The target is the HTH CENPB-type domain of human Tigger transposable element-derived protein 6.

Target sequence: QRKRMRSALYDDIDKAVFAWFQEIHAKNILVTGSVIRKKALNLANMLGYDNFQASVGWLNRFRDRHGIALKA

Starting nanobody (numbered sequentially, not by an antibody scheme): EVQLVESGGGLVQPGGSLTLSCAASGSTSSIFLSAWYRQAPGKKRELVAGITKDGTSNYMDSVKGRFTISRDNAKNSVYLQMNSLRAEDTAVYYCAALVIDFGFYLYWGQGTLVTVSS

Structure prediction before any mutation:
């Protein structure tokens, strides 16, 4: 609640990674959860969003938020 | 590809205001996020403010309430309104644009100097 920038940074990363995912999916390229997490971390580093972790928890919420199928 | 040109930097007294502009050309419809960064001598470049394609903005804590990022899509331009300027805001300010095209591509302007001094 002290880190209002963290919430906005989550939104920026989430939206960009999903846009990238849609581009990849449109070209019939399948990616794993670990690739998604790595891509998100690389983006955060590129943008200087130092506090972003791309945790498994983040990945689960990312998939849920965008309607991406979860593992059984 | 995207080209970015900043303008509006200059010398201003503490408490003053400046508006920075960033004009984009090229494949501007592909820009997903526009941002302002700054770099003071001897320091790391830092994110100041960003605005996504959908208009959502974010700011570093030290500039919240003083700086406002905005976009004019008709002019392909992004602005940084800087109010209540302080000496620690002295830096070269860079416009950046994130393009998503099978990967992430970050484009930079040349920078515009802002000096806040008595």
């Amino acid at each position: 609640q002290r880190k209002r920038m963290r919430s906005a940074l989550y939104d920026d990363i989430d939206k960009a990674v999903f846009a990238w995912f849609q581009e990849i999916h449109a070209k019939n390229i399948l990616v794993t959860g670990s690739v998604i997490r790595k891509k998100a971390l690389n983006l955060a580093n590129m943008l200087g969003y130092d506090n972003f972790q791309a945790s498994v928890g983040w990945l689960n919420r990312f998939r849920d938020r965008h309607g991406i199928a979860l593992k059984a | 590809e995207v080209q970015l040109v900043e303008s509006g930097g200059g010398l201003v007294q503490p408490g003053g205001s400046l508006t920075l502009s960033c004009a984009a050309s090229g494949s501007t419809s592909s820009i997903f996020l526009s941002a302002w960064y700054r770099q003071a001598p001897g320091k790391k470049r830092e994110l100041v403010a960003g605005i996504t394609k959908d208009g959502t903005s974010n700011y570093m804590d030290s500039v919240k309430g003083r700086f406002t990022i905005s976009r004019d899509n008709a002019k392909n331009s992004v602005y940084l309104q800087m109010n209540s300027l302080r000496a620690e805001d002295t830096a070269v300010y860079y416009c950046a644009a994130l393009v998503i095209d099978f990967g992430f591509y970050l484009y930079w302007g040349q920078g515009t100097l802002v000096t806040v001094s008595s």

All structures and outcomes here come from computation, not from experiment.

Trial 1 makes the replacement N58R in CDR2, where N58 lies against target A8 and hydrogen-bonds to target D12. Set against the starting design, the N58R variant is predicted to be a roughly equivalent binder. R58 forms a salt bridge with D12 and a hydrogen bond to the A8 backbone, but binder T56 loses its bond to target K15, which may offset the gain. The starting design remains the running best.

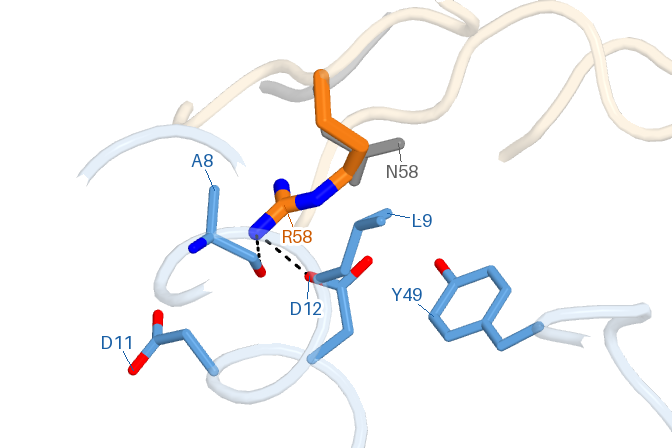
N58R, with the old side chain in gray, the new one in orange and target A8, L9, D11, D12 and Y49 in blue. These views use one predicted model apiece and draw its polar contacts as dashes; the text goes by what most predictions agree on, which may be fewer bonds.

Trial 2 is F32Y/D101I/F104M. F32 in CDR1 rests on target K15, A16 and A19. In CDR3, D101 sits near the like-charged target E23, and F104 touches target A16, V17, W20, K39, L43 and M46. The variant's predicted affinity decreases sharply, and it is dropped. Y32 adds a hydrogen bond to the K15 backbone and I101 removes the charge repulsion, but M104 no longer reaches A16 or M46. A flexible methionine probably fills this largely hydrophobic pocket less well than a ring, though F104M is not tested alone.

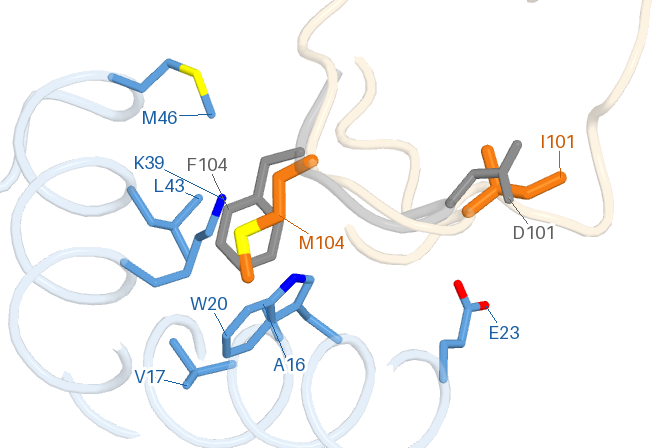
F104M and D101I with target A16, V17, W20, E23, K39, L43 and M46.

Trial 3 is T52L/D54R/G103I. In CDR2, T52 touches target D12 and D54 forms a salt bridge with target K15, while G103 in CDR3 grazes target W20 and K39. The modelled interaction between the target and this variant suffers, so the running best stands. L52 contacts K15 instead of D12, I103 adds almost nothing, and R54 finds no lasting partner. Exchanging an acid for a positive charge beside a lysine is a likely cause.

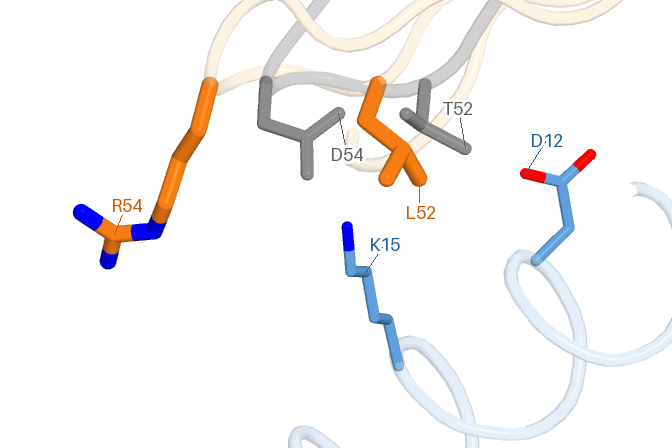
T52L and D54R with target D12 and K15.

Trial 4 is I100V, at a CDR3 position that lies against target A16, A19 and W20. With I100V, the binder is predicted to bind more tightly, and this becomes the running best. V100 touches the same residues, while binder F102 loses touch with target I29. The contacts do not explain the gain, although the smaller side chain may fit more easily against the helix.

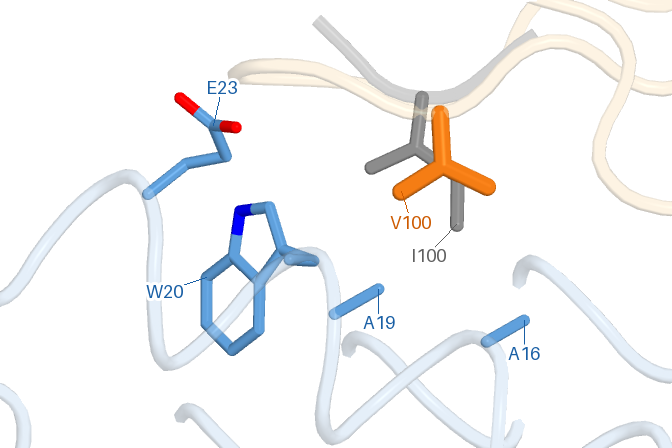
I100V with target A16, A19, W20 and E23.

Trial 5 is T56W/Y59L/D101Y. In CDR2, T56 hydrogen-bonds to target K15 and Y59 brushes target M5, while D101 only skims target W20 and E23. As a result of these replacements, predicted affinity is neither gained nor lost to any real extent, and none is kept. W56 spreads over target D11, D12 and K15, whereas L59 and Y101 offer little or no contact. The added surface may just compensate for the hydrogen bonds lost at binder positions 56 and 58.

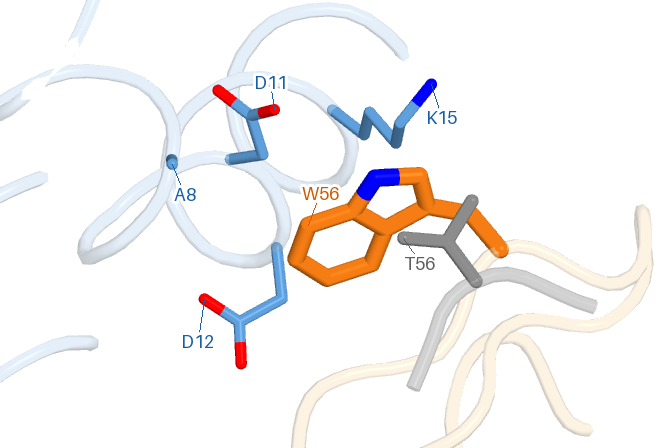
T56W with target A8, D11, D12 and K15.

Trial 6 is L33R/T56S/F102L. L33 in CDR1 touches target L47, and T56 bonds to target K15. F102 in CDR3 leans on target E23 and K27, with a backbone hydrogen bond to target W20. Set against the running best, the variant is a slightly stronger binder in the prediction, and all three replacements are carried forward. R33 forms a salt bridge with target D12 and a hydrogen bond to target Y49. S56 and L102 preserve the earlier contacts, and L102 also reaches target I24. Either the charge pairing or the added hydrophobic contact could account for the gain.

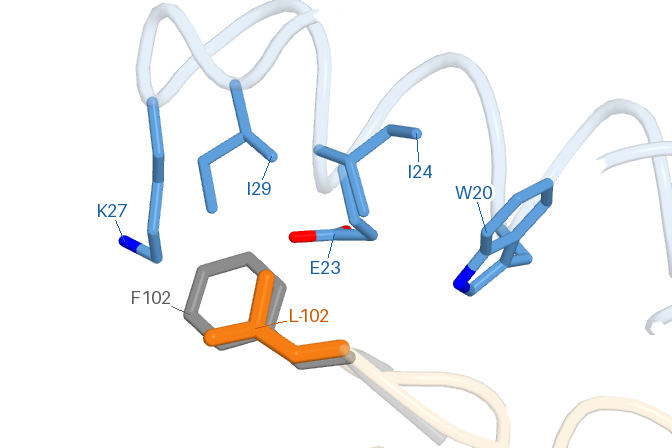
F102L with target W20, E23, I24, K27 and I29.

Trial 7 is T52I/D101G/G103E. All three old residues make only glancing contact with the target: T52 with D12 and K15, D101 with W20 and E23, and G103 with W20 and K39. The variant's computed affinity increases slightly, making it the running best. I52 settles against D12 and K15, and E103 forms a salt bridge with K39. G101 gains no contact but removes an acid from the neighborhood of E23. Each is plausibly helpful, and this trial does not separate them.

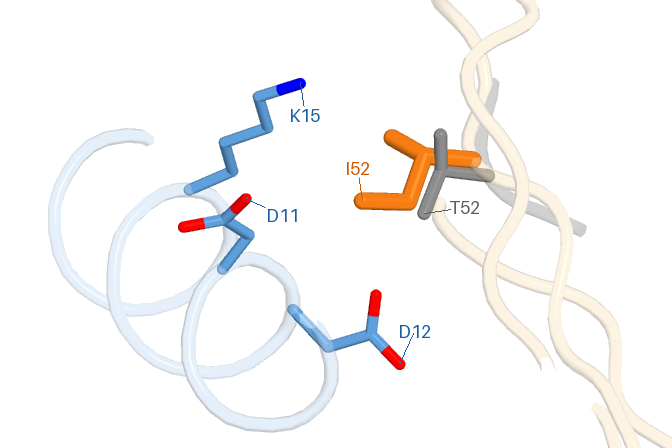
T52I with target D11, D12 and K15.

Trial 8 is R33K/K53R/G101S. R33 engages target D12 and Y49, K53 in CDR2 has no stable contact, and G101 skims target W20 and E23. The predicted interaction is essentially unaffected, and the running best is unchanged. K33 reproduces the salt bridge and hydrogen bond of the arginine, while R53 and S101 stay peripheral, so these mild replacements seem to preserve the local chemistry.

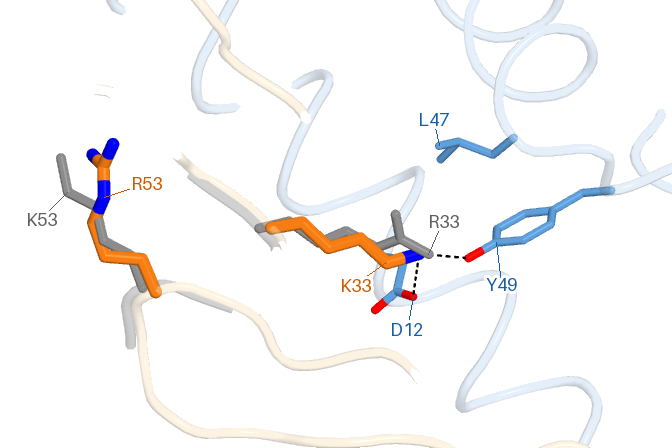
R33K and K53R with target D12, L47 and Y49.

Trial 9 is R33V/D54W/L106V. R33 and D54 form salt bridges with target D12 and K15 respectively, and L106 in CDR3 covers target M46 and L47. With these replacements, the binder is expected to bind far less tightly, and they are discarded. Both salt bridges disappear: V33 touches target L47, and W54 lies over D12 and K15. V106 retains only M46. The binder also shifts on the target, and its framework Y37 bonds to the backbone of target M46 instead of L47. Losing charge pairs and hydrophobic bulk together probably unsettles the interface.

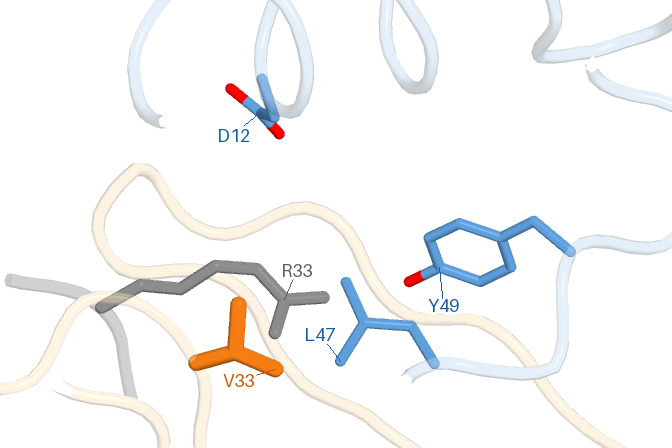
R33V with target D12, L47 and Y49.

Trial 10 is R33L/S34T/K53S. R33 bonds to target D12 and Y49, while neither S34 in CDR1 nor K53 has a consistent target partner. As a result of these replacements, a little predicted affinity is lost, and the running best stays. L33 returns to target L47, and T34 and S53 remain out of contact. Binder I52 also loses touch with D12, and S56 loses its bond to target K15, so a thinner network around these two charged residues may explain the small decline.

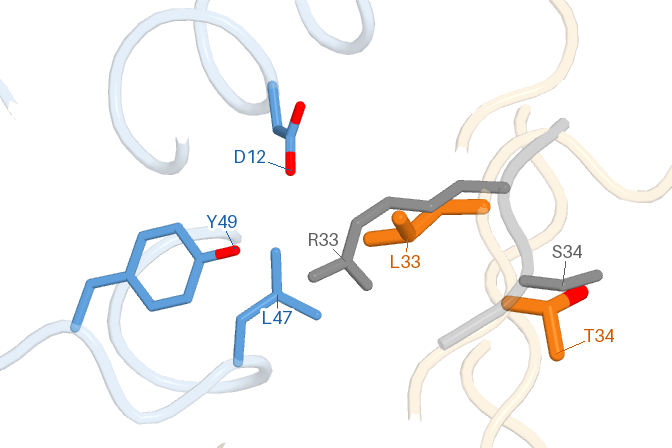
R33L and S34T with target D12, L47 and Y49.

Trial 11 is S57T, at a CDR2 position with no persistent target contact. Set against the running best, the S57T variant is modelled as an about equally strong binder and is not adopted. Some contacts rearrange elsewhere, but T57 does not engage the target either, which probably explains why the extra methyl group matters little.

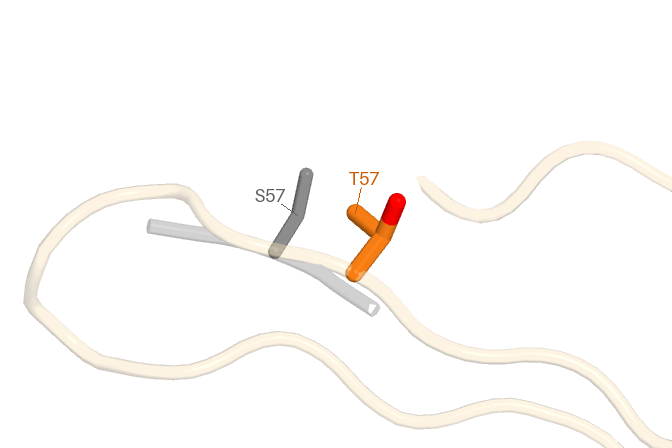
S57T, with no target residue near enough to be drawn.

Trial 12 is L102V. L102 rests on target E23 and I24 and makes a backbone hydrogen bond to target W20. The L102V variant's predicted affinity is roughly maintained, and leucine stays in the running best. V102 keeps the hydrogen bond and the I24 contact, and touches target K27 in place of E23. A backbone bond needs no particular side chain, which may make this position tolerant.

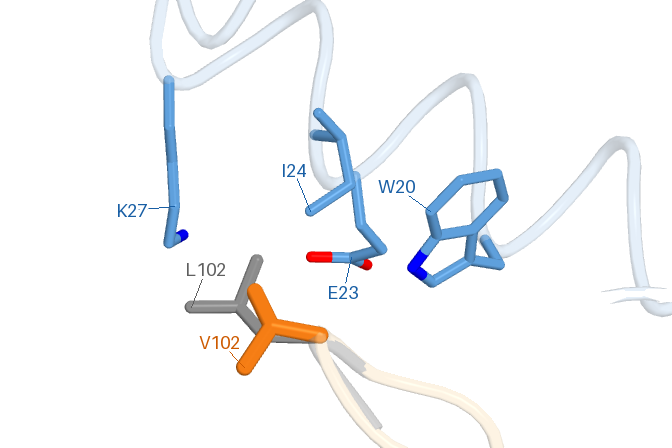
L102V with target W20, E23, I24 and K27.

Trial 13 is I52Y/N58W/L106S. I52 lies against target D12 and K15, N58 hydrogen-bonds to D12, and L106 covers target M46 and L47. The computed interaction suffers, and the variant is set aside. Y52 adds hydrogen bonds to D12, and W58 trades the asparagine's bond for contact with target A8, L9 and D12. S106 loses target L47. A small polar residue probably suits that hydrophobic patch poorly, although crowding by the two new rings could also contribute.

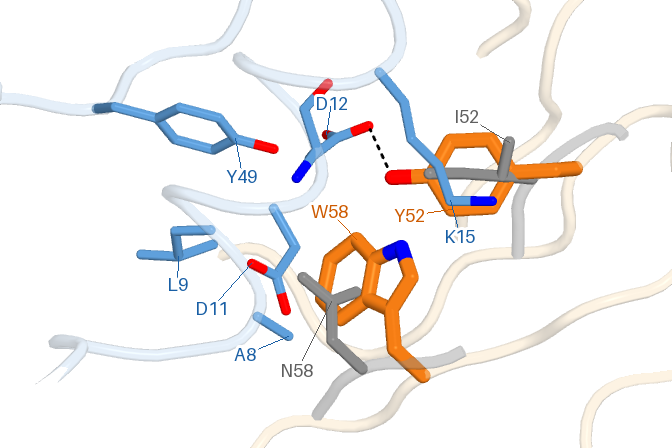
N58W and I52Y with target A8, L9, D11, D12, K15 and Y49.

Trial 14 is T28I/R33L/S34T, all in CDR1. Of the old residues, only R33 holds the target, through D12 and Y49. With T28I/R33L/S34T, the binder is predicted to bind about as tightly, so the running best is retained. L33 again moves to target L47, while I28 and T34 make no lasting contact. Leucine's hydrophobic contact can apparently stand in for much of what arginine provides, so the small loss in trial 10 cannot simply be assigned to R33L.

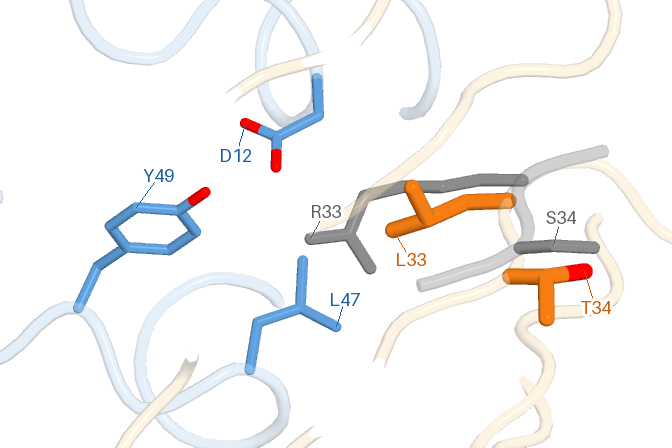
R33L and S34T with target D12, L47 and Y49.

Trial 15 is T28V/K53N/E103G. T28 and K53 have no regular target partner, and E103 forms a salt bridge with target K39. As a result of these replacements, computed affinity is neither appreciably gained nor lost, and they are not kept. V28 and N53 stay out of contact, and G103 merely grazes target W20 and K39. The salt bridge therefore seems to contribute little, as is common for charge pairs exposed to water.

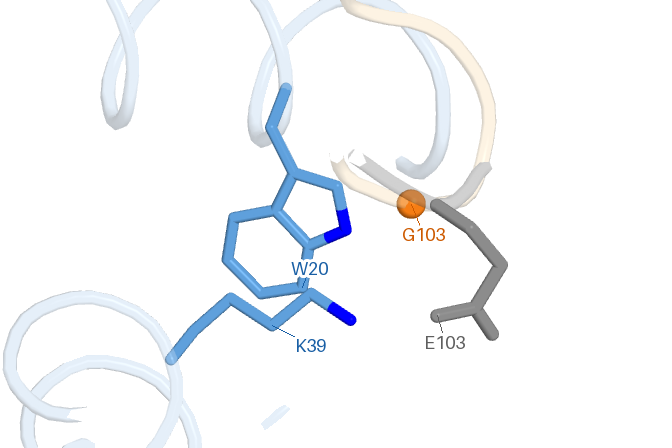
E103G with target W20 and K39.

The best design overall is the one from trial 7, which carries L33R/T52I/T56S/I100V/D101G/F102L/G103E. It is predicted to bind far more strongly than the starting nanobody, and its interface is modelled with confidence.

Final sequence: EVQLVESGGGLVQPGGSLTLSCAASGSTSSIFRSAWYRQAPGKKRELVAGIIKDGSSNYMDSVKGRFTISRDNAKNSVYLQMNSLRAEDTAVYYCAALVVGLEFYLYWGQGTLVTVSS

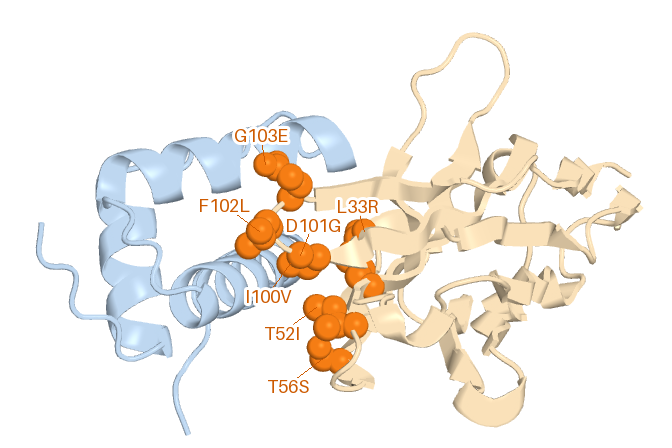
The whole final complex, with the target in pale blue, the binder in pale orange and the side chains that differ from the start as orange spheres.

Against this target, the predictions favor a hydrophobic CDR3 laid across the helices. Binder F104 fills the pocket around target V17, W20, L43 and M46, supported by L98 on target L43 and L106 on target M46 and L47. Valine is preferred to isoleucine at binder position 100, the only gain traced to a single replacement. Position 102 accepts leucine or valine, with its backbone bonded to target W20. The framework adds Y37 bonded to the backbone of target L47, K44 paired with target D50, and its own L47 against target Y49.

Around target D12 and K15, the predictions favor complementary charges and hydrogen bonds with hydrophobic support: an acid at binder position 54, a small hydroxyl residue at 56, asparagine or arginine at 58, and F32 and I52 alongside. Arginine or lysine at 33 pairs with D12, although leucine does nearly as well. Binder positions 28, 57 and 103 appear fairly forgiving. The changes to avoid are replacing the ring of F104, removing the acid at 54 and shrinking L106. Each appears only in variants predicted to bind more weakly, though always together with other replacements.